Design review of a minibinder against a phage repressor protein

The target was a phage repressor protein, or possibly one domain of it, with this sequence: MVVNTQKLKGKIVEKNTTQENVAKLCGMDRTTFYRKMKKGGDDFTIGEIHSMVSGIPLTKDEAMEIFF

Its binding site was a largely hydrophobic helical surface, bordered by an acidic loop and both ends of the chain.

The starting design was a 94-residue minibinder that met this site mainly through its third helix: VDFEKLARKQVKDEPIFDVMVDKKAKEGVSSPEGLSEEDIFLLRALAAKLTRMAIKEAGGKVKDVSPETQGSIFSQFYSIVLRLFMERIRRRAQ

All structures and shifts in binding described here came from computation, not from experiment. Each trial edited the best design so far, called the parent.

The first trial changed binder Glu14 to Asp and Phe17 to Leu. Glu14, in a loop, lay against target Thr45 and Ile46 and hydrogen-bonded to the Ile46 backbone, while Phe17 in helix 2 also touched Ile46. Relative to the parent, the pair made the predicted interaction much weaker. The complex could not be modelled reliably. The smaller side chains may have fallen short of Ile46, but neither edit was tested alone.

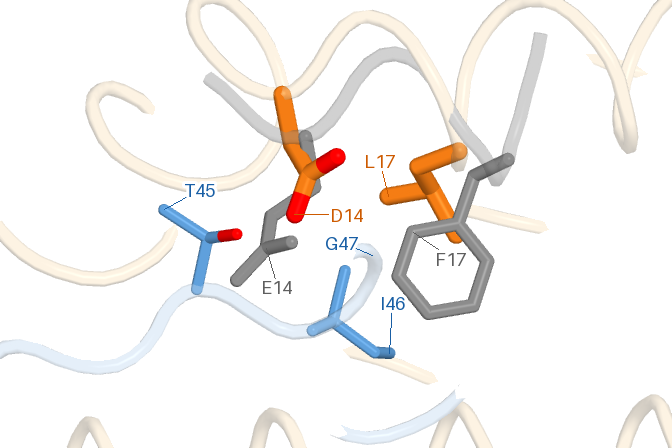
Binder Glu14 to Asp and Phe17 to Leu, with old side chains in gray, new ones in orange, and target Thr45, Ile46 and Gly47 in blue. Only one of the repeated predictions is pictured each time, with dashes for its possible hydrogen bonds; the text goes by what most predictions agree on, which may be fewer bonds.

The second trial changed binder Gly60 to Phe, at a loop position with no lasting target contact. With this edit included, the binder was expected to underperform the parent. The new ring found no partner on the target, although binder Val62 picked up target Val2. The loop may have needed the backbone freedom of glycine.

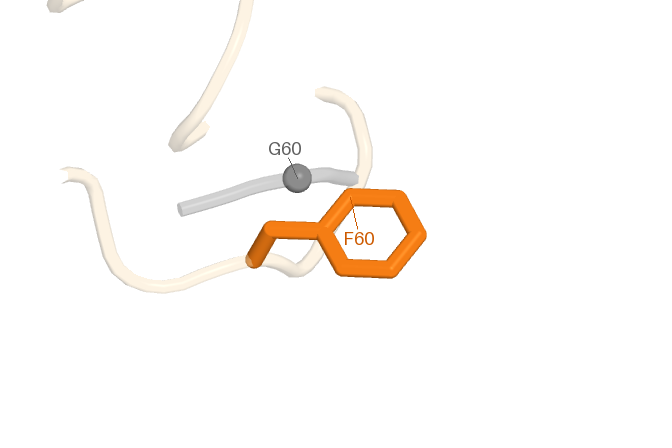
Binder Gly60 to Phe, with no target residue near enough to show.

The third trial changed binder Arg52 to Glu in helix 3. The arginine touched target Met1 and hydrogen-bonded to the backbones of Met1 and Phe67. With glutamate, the modelled binder appeared to bind less tightly. Its placement was uncertain, but a carboxylate cannot donate hydrogen bonds as arginine does, and nearby target Asp42 may have repelled it.

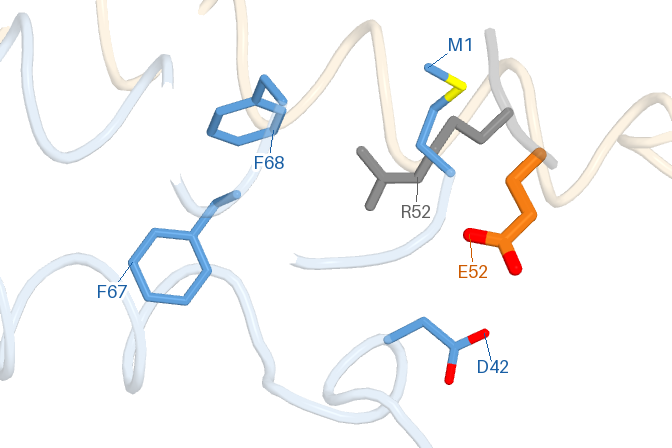
Binder Arg52 to Glu, beside target Met1, Asp42, Phe67 and Phe68.

The fourth trial changed binder Phe41 to Leu in helix 3, where the ring rested on target Val53, Lys60, Ala63 and Met64. The edit left the predicted interaction about as strong as before, and it was not kept. Leucine held on to Ala63 and Met64 and added target Phe68, suggesting that a smaller hydrophobic side chain could serve here.

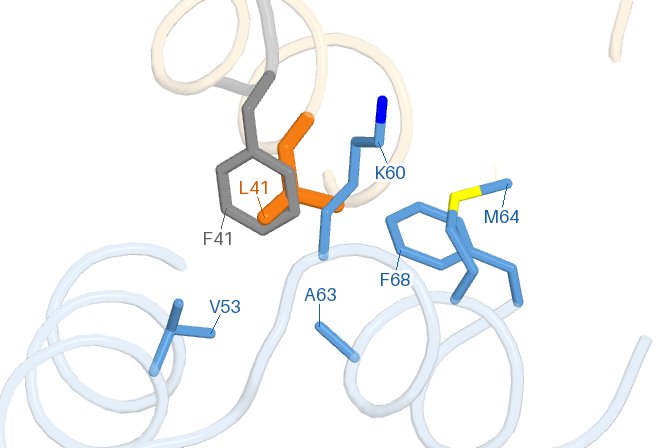
Binder Phe41 to Leu, among target Val53, Lys60, Ala63, Met64 and Phe68.

The fifth trial changed binder Leu42 to Thr, at a helix 3 position touching target His50. Carrying threonine, the binder was expected to fall far behind the parent. No dependable placement emerged. A short, polar, beta-branched residue plausibly cost both hydrophobic coverage and helix stability.

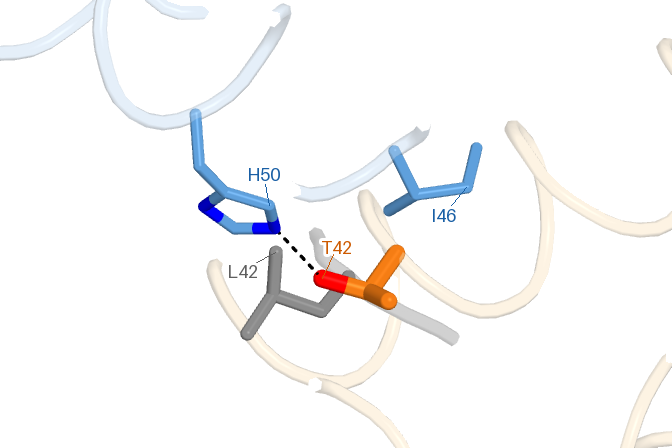
Binder Leu42 to Thr, near target Ile46 and His50.

The sixth trial changed binder Glu57 to Lys, at a helix 3 position with no persistent target contact. With lysine, the modelled binder appeared to bind much more tightly, and it became the parent. Lys57 also stayed off the target. Elsewhere, binder Glu37 gained a salt bridge to target Lys60, binder Phe41 traded target Lys60 for Ile49, and binder Arg44 reached target Phe68. The charge reversal may have suited the target's acidic loop, but no direct contact explained the gain.

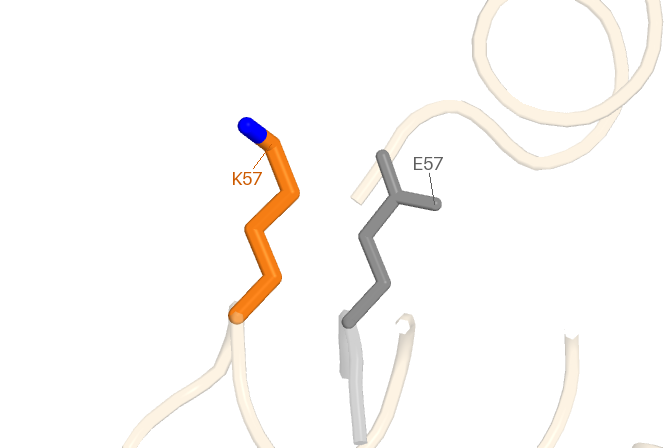
Binder Glu57 to Lys, with no target residue within drawing range.

The seventh trial changed binder Ala45 to Leu in helix 3, where alanine only grazed target Ile46 and Phe68. Relative to the parent, the edit strengthened the predicted interaction, and it was carried forward. Leucine reached target Met64 and Phe67, and binder Phe74 met target Phe68. The larger side chain probably filled hydrophobic space that alanine had left open.

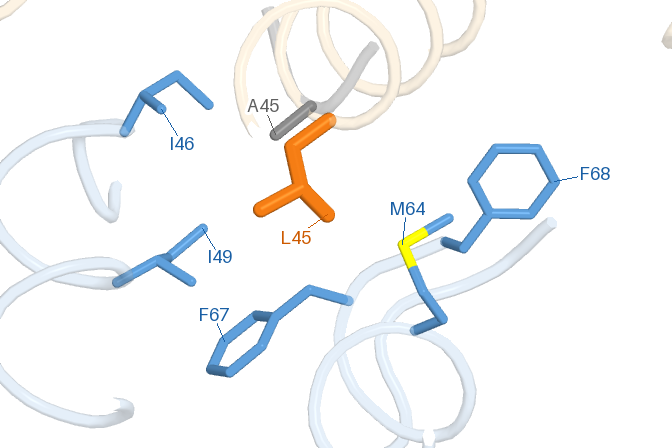
Binder Ala45 to Leu, facing target Ile46, Ile49, Met64, Phe67 and Phe68.

The eighth trial changed binder Arg44 to Met and Phe77 to Leu. Arg44 in helix 3 lay across target Met64 and Phe68, while Phe77 in helix 4 had no regular target contact. With both included, the binder was expected to underperform the parent badly. Neither new residue engaged the target, and binder Phe41 and Leu45 both lost target Met64. Either the loss of arginine or altered packing within the binder could have been responsible.

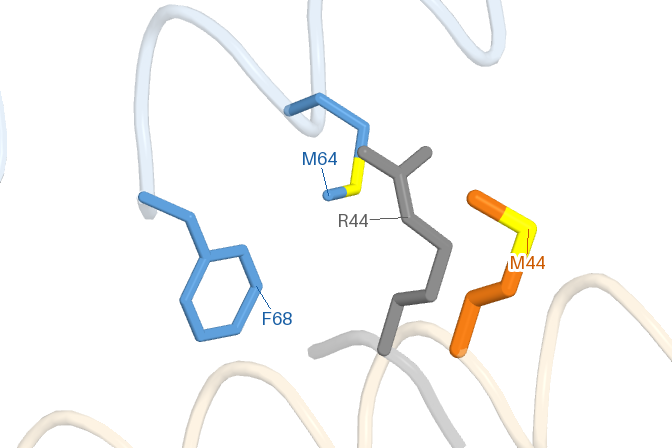
Binder Arg44 to Met, beside target Met64 and Phe68.

The ninth trial again changed binder Arg44 to Met, now alongside Asp22 to Glu, at a helix 2 position off the interface. With this pair, the modelled binder appeared to bind far less tightly. Neither replacement held a target contact, and binder Leu45 slid from target Met64 and Phe67 to Phe68. As the edit common to two large losses, Met44 was the likely cause, though it was never isolated.

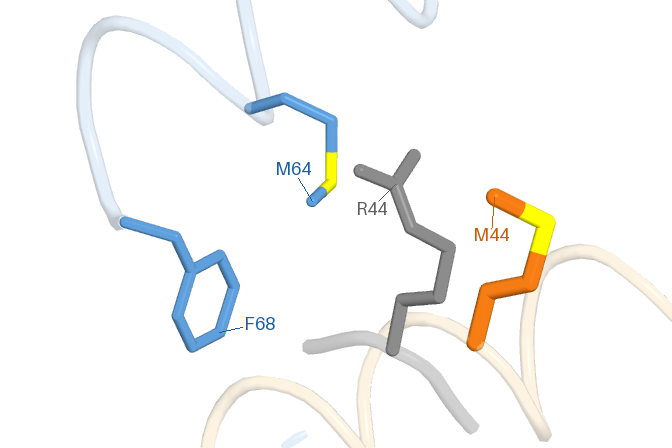
Binder Arg44 to Met, with target Met64 and Phe68 drawn.

The tenth trial changed binder Arg44 to Lys and Leu45 to Ala, replacing residues that together covered target Met64, Phe67 and Phe68. The edits made the computed interaction weaker than the parent's. Lysine touched only target Phe68, and alanine only Ile46. Undoing the earlier leucine gain might have been enough to explain this, so the effect of lysine remained unclear.

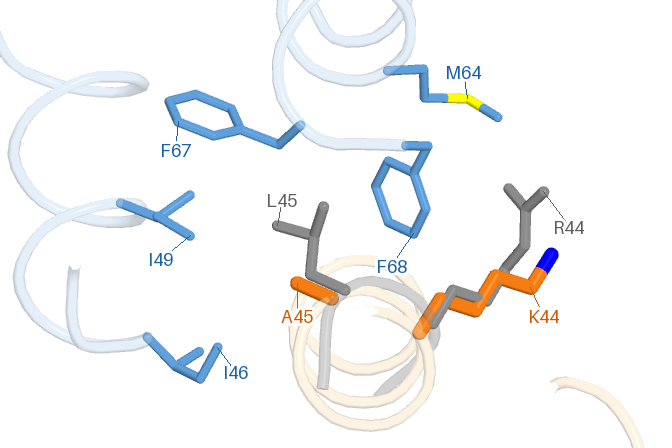
Binder Arg44 to Lys and Leu45 to Ala, near target Ile46, Ile49, Met64, Phe67 and Phe68.

The eleventh trial changed binder Lys49 to His in helix 3. Lysine touched target Ile46 and hydrogen-bonded to the backbone of target Phe44. With histidine in place, the binder was expected to trail the parent. Histidine bonded to the backbone of target Asp42 instead and gave up Ile46, suggesting that lysine's reach and charge suited this acidic loop better.

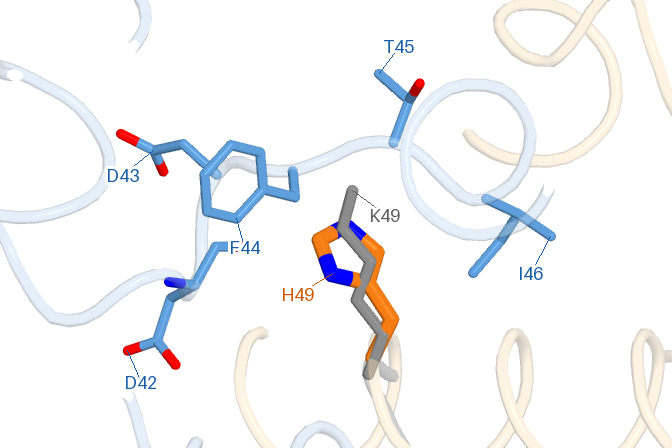
Binder Lys49 to His, alongside target Asp42 through Ile46.

The twelfth trial changed binder Asp13 to Lys and Phe74 to Arg. Asp13 in helix 1 had no stable target contact, whereas Phe74 in helix 4 touched target Met1 and Phe68. With these edits, the modelled binder appeared to hold the target less tightly. Lys13 stayed unengaged, and Arg74 merely brushed target Met64 and Phe68. A charge probably suited this nonpolar patch poorly, though the two effects could not be separated.

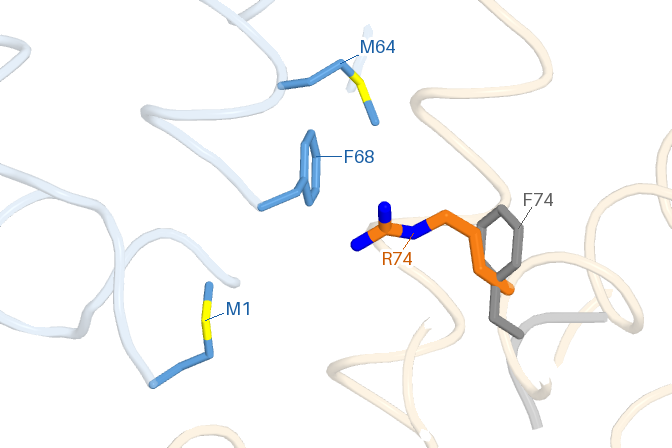
Binder Phe74 to Arg, near target Met1, Met64 and Phe68.

The thirteenth trial changed binder Arg44 to Ile, at the position spanning target Met64 and Phe68. Relative to the parent, this single edit weakened the predicted interaction. Isoleucine kept only Met64, and binder Leu45 again lost target Met64 and Phe67. Arginine's long side chain seemed to support the neighboring packing in a way that neither hydrophobic replacement reproduced.

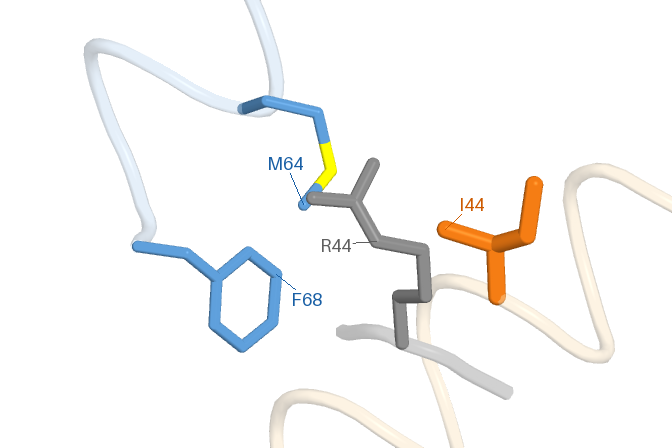
Binder Arg44 to Ile, next to target Met64 and Phe68.

The fourteenth trial changed binder Val62 to Leu, in a loop touching target Val2. With leucine included, the binder was expected to fall well short of the parent. Leu62 met target Met1 instead, while binder Phe41 lost target Ala63 and binder Leu45 changed partners. Extra bulk at this edge may have shifted the whole interface.

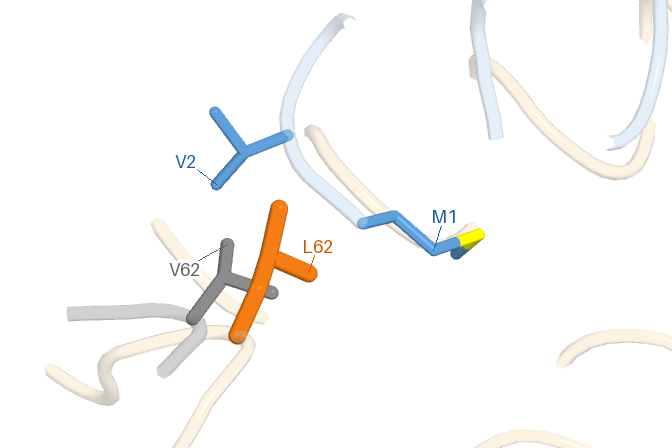
Binder Val62 to Leu, beside target Met1 and Val2.

The fifteenth trial changed binder Leu46 to Met in helix 3, where leucine leaned on target Ile46. With methionine, the modelled binder appeared to bind less tightly. The same contact persisted, so the contacts offered no explanation, although methionine's greater flexibility may have carried a cost.

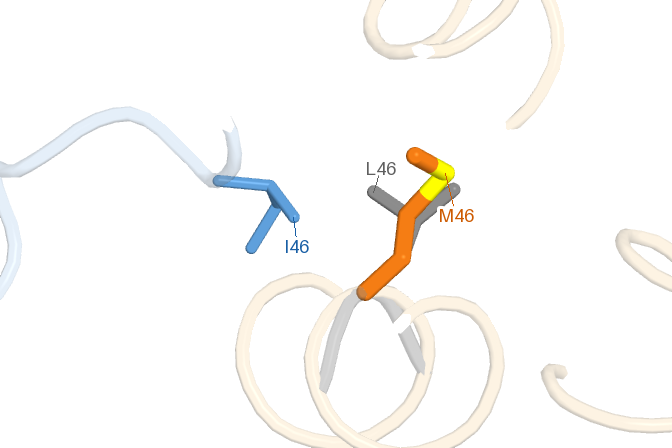
Binder Leu46 to Met, against target Ile46.

The sixteenth trial changed binder Glu38 to Tyr and Gln70 to Tyr. Glu38 in helix 3 hydrogen-bonded to target His50 and formed a salt bridge with Lys60, while Gln70 in helix 4 bonded to the backbone of target Met1. Together the edits made the predicted interaction stronger, and both were kept. Tyr38 preserved the hydrogen bond and lay against target His50, Val53 and Lys60, with binder Glu37 taking over the salt bridge. Tyr70 covered target Met1 and Phe68. The rings probably buried more surface, though neither could be credited alone.

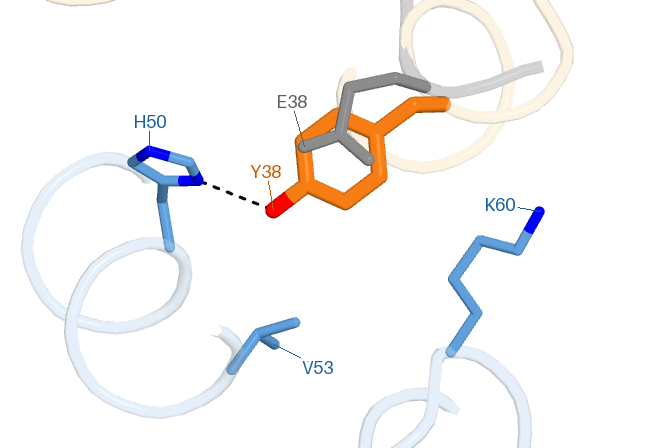
Binder Glu38 to Tyr, among target His50, Val53 and Lys60.

The best design combined Glu38 to Tyr, Ala45 to Leu, Glu57 to Lys and Gln70 to Tyr. It had a confidently modelled interface and was predicted to bind far better than the start. Its sequence was: VDFEKLARKQVKDEPIFDVMVDKKAKEGVSSPEGLSEYDIFLLRLLAAKLTRMAIKKAGGKVKDVSPETYGSIFSQFYSIVLRLFMERIRRRAQ

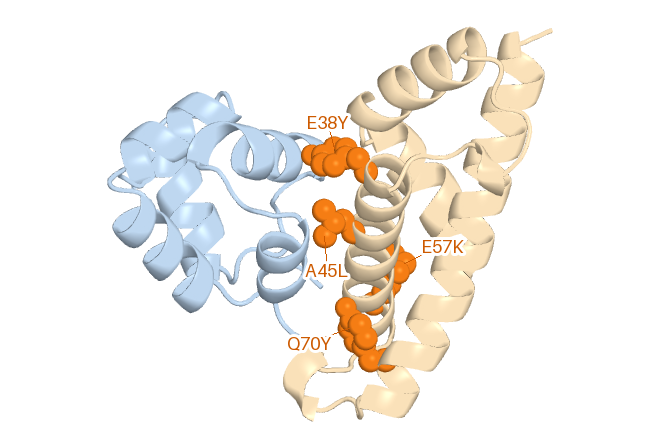
The whole final complex, with the target in pale blue, the binder in pale orange and the side chains that differ from the start as orange spheres.

Overall, the predictions favored a hydrophobic face on binder helix 3 over target Ile46, Ile49, Val53 and Met64, with Phe or Leu at binder position 41 and leucines at 42, 45 and 46. Around it they favored long, basic binder side chains: Arg44 against target Met64, and Lys49 and Arg52 within reach of the target backbone. Lysine was also preferred at binder position 57, despite making no direct contact. At the rim, the favored binder combination was aromatic, with Tyr38 by target His50, and Tyr70 and Phe74 by target Phe68.

The predictions argued against threonine at binder position 42, an acid at 52, hydrophobic replacements for Arg44, and added bulk at Gly60 or Val62. On the less certain evidence of paired edits, they also discouraged shrinking binder Glu14 and Phe17 or placing a charge at position 74.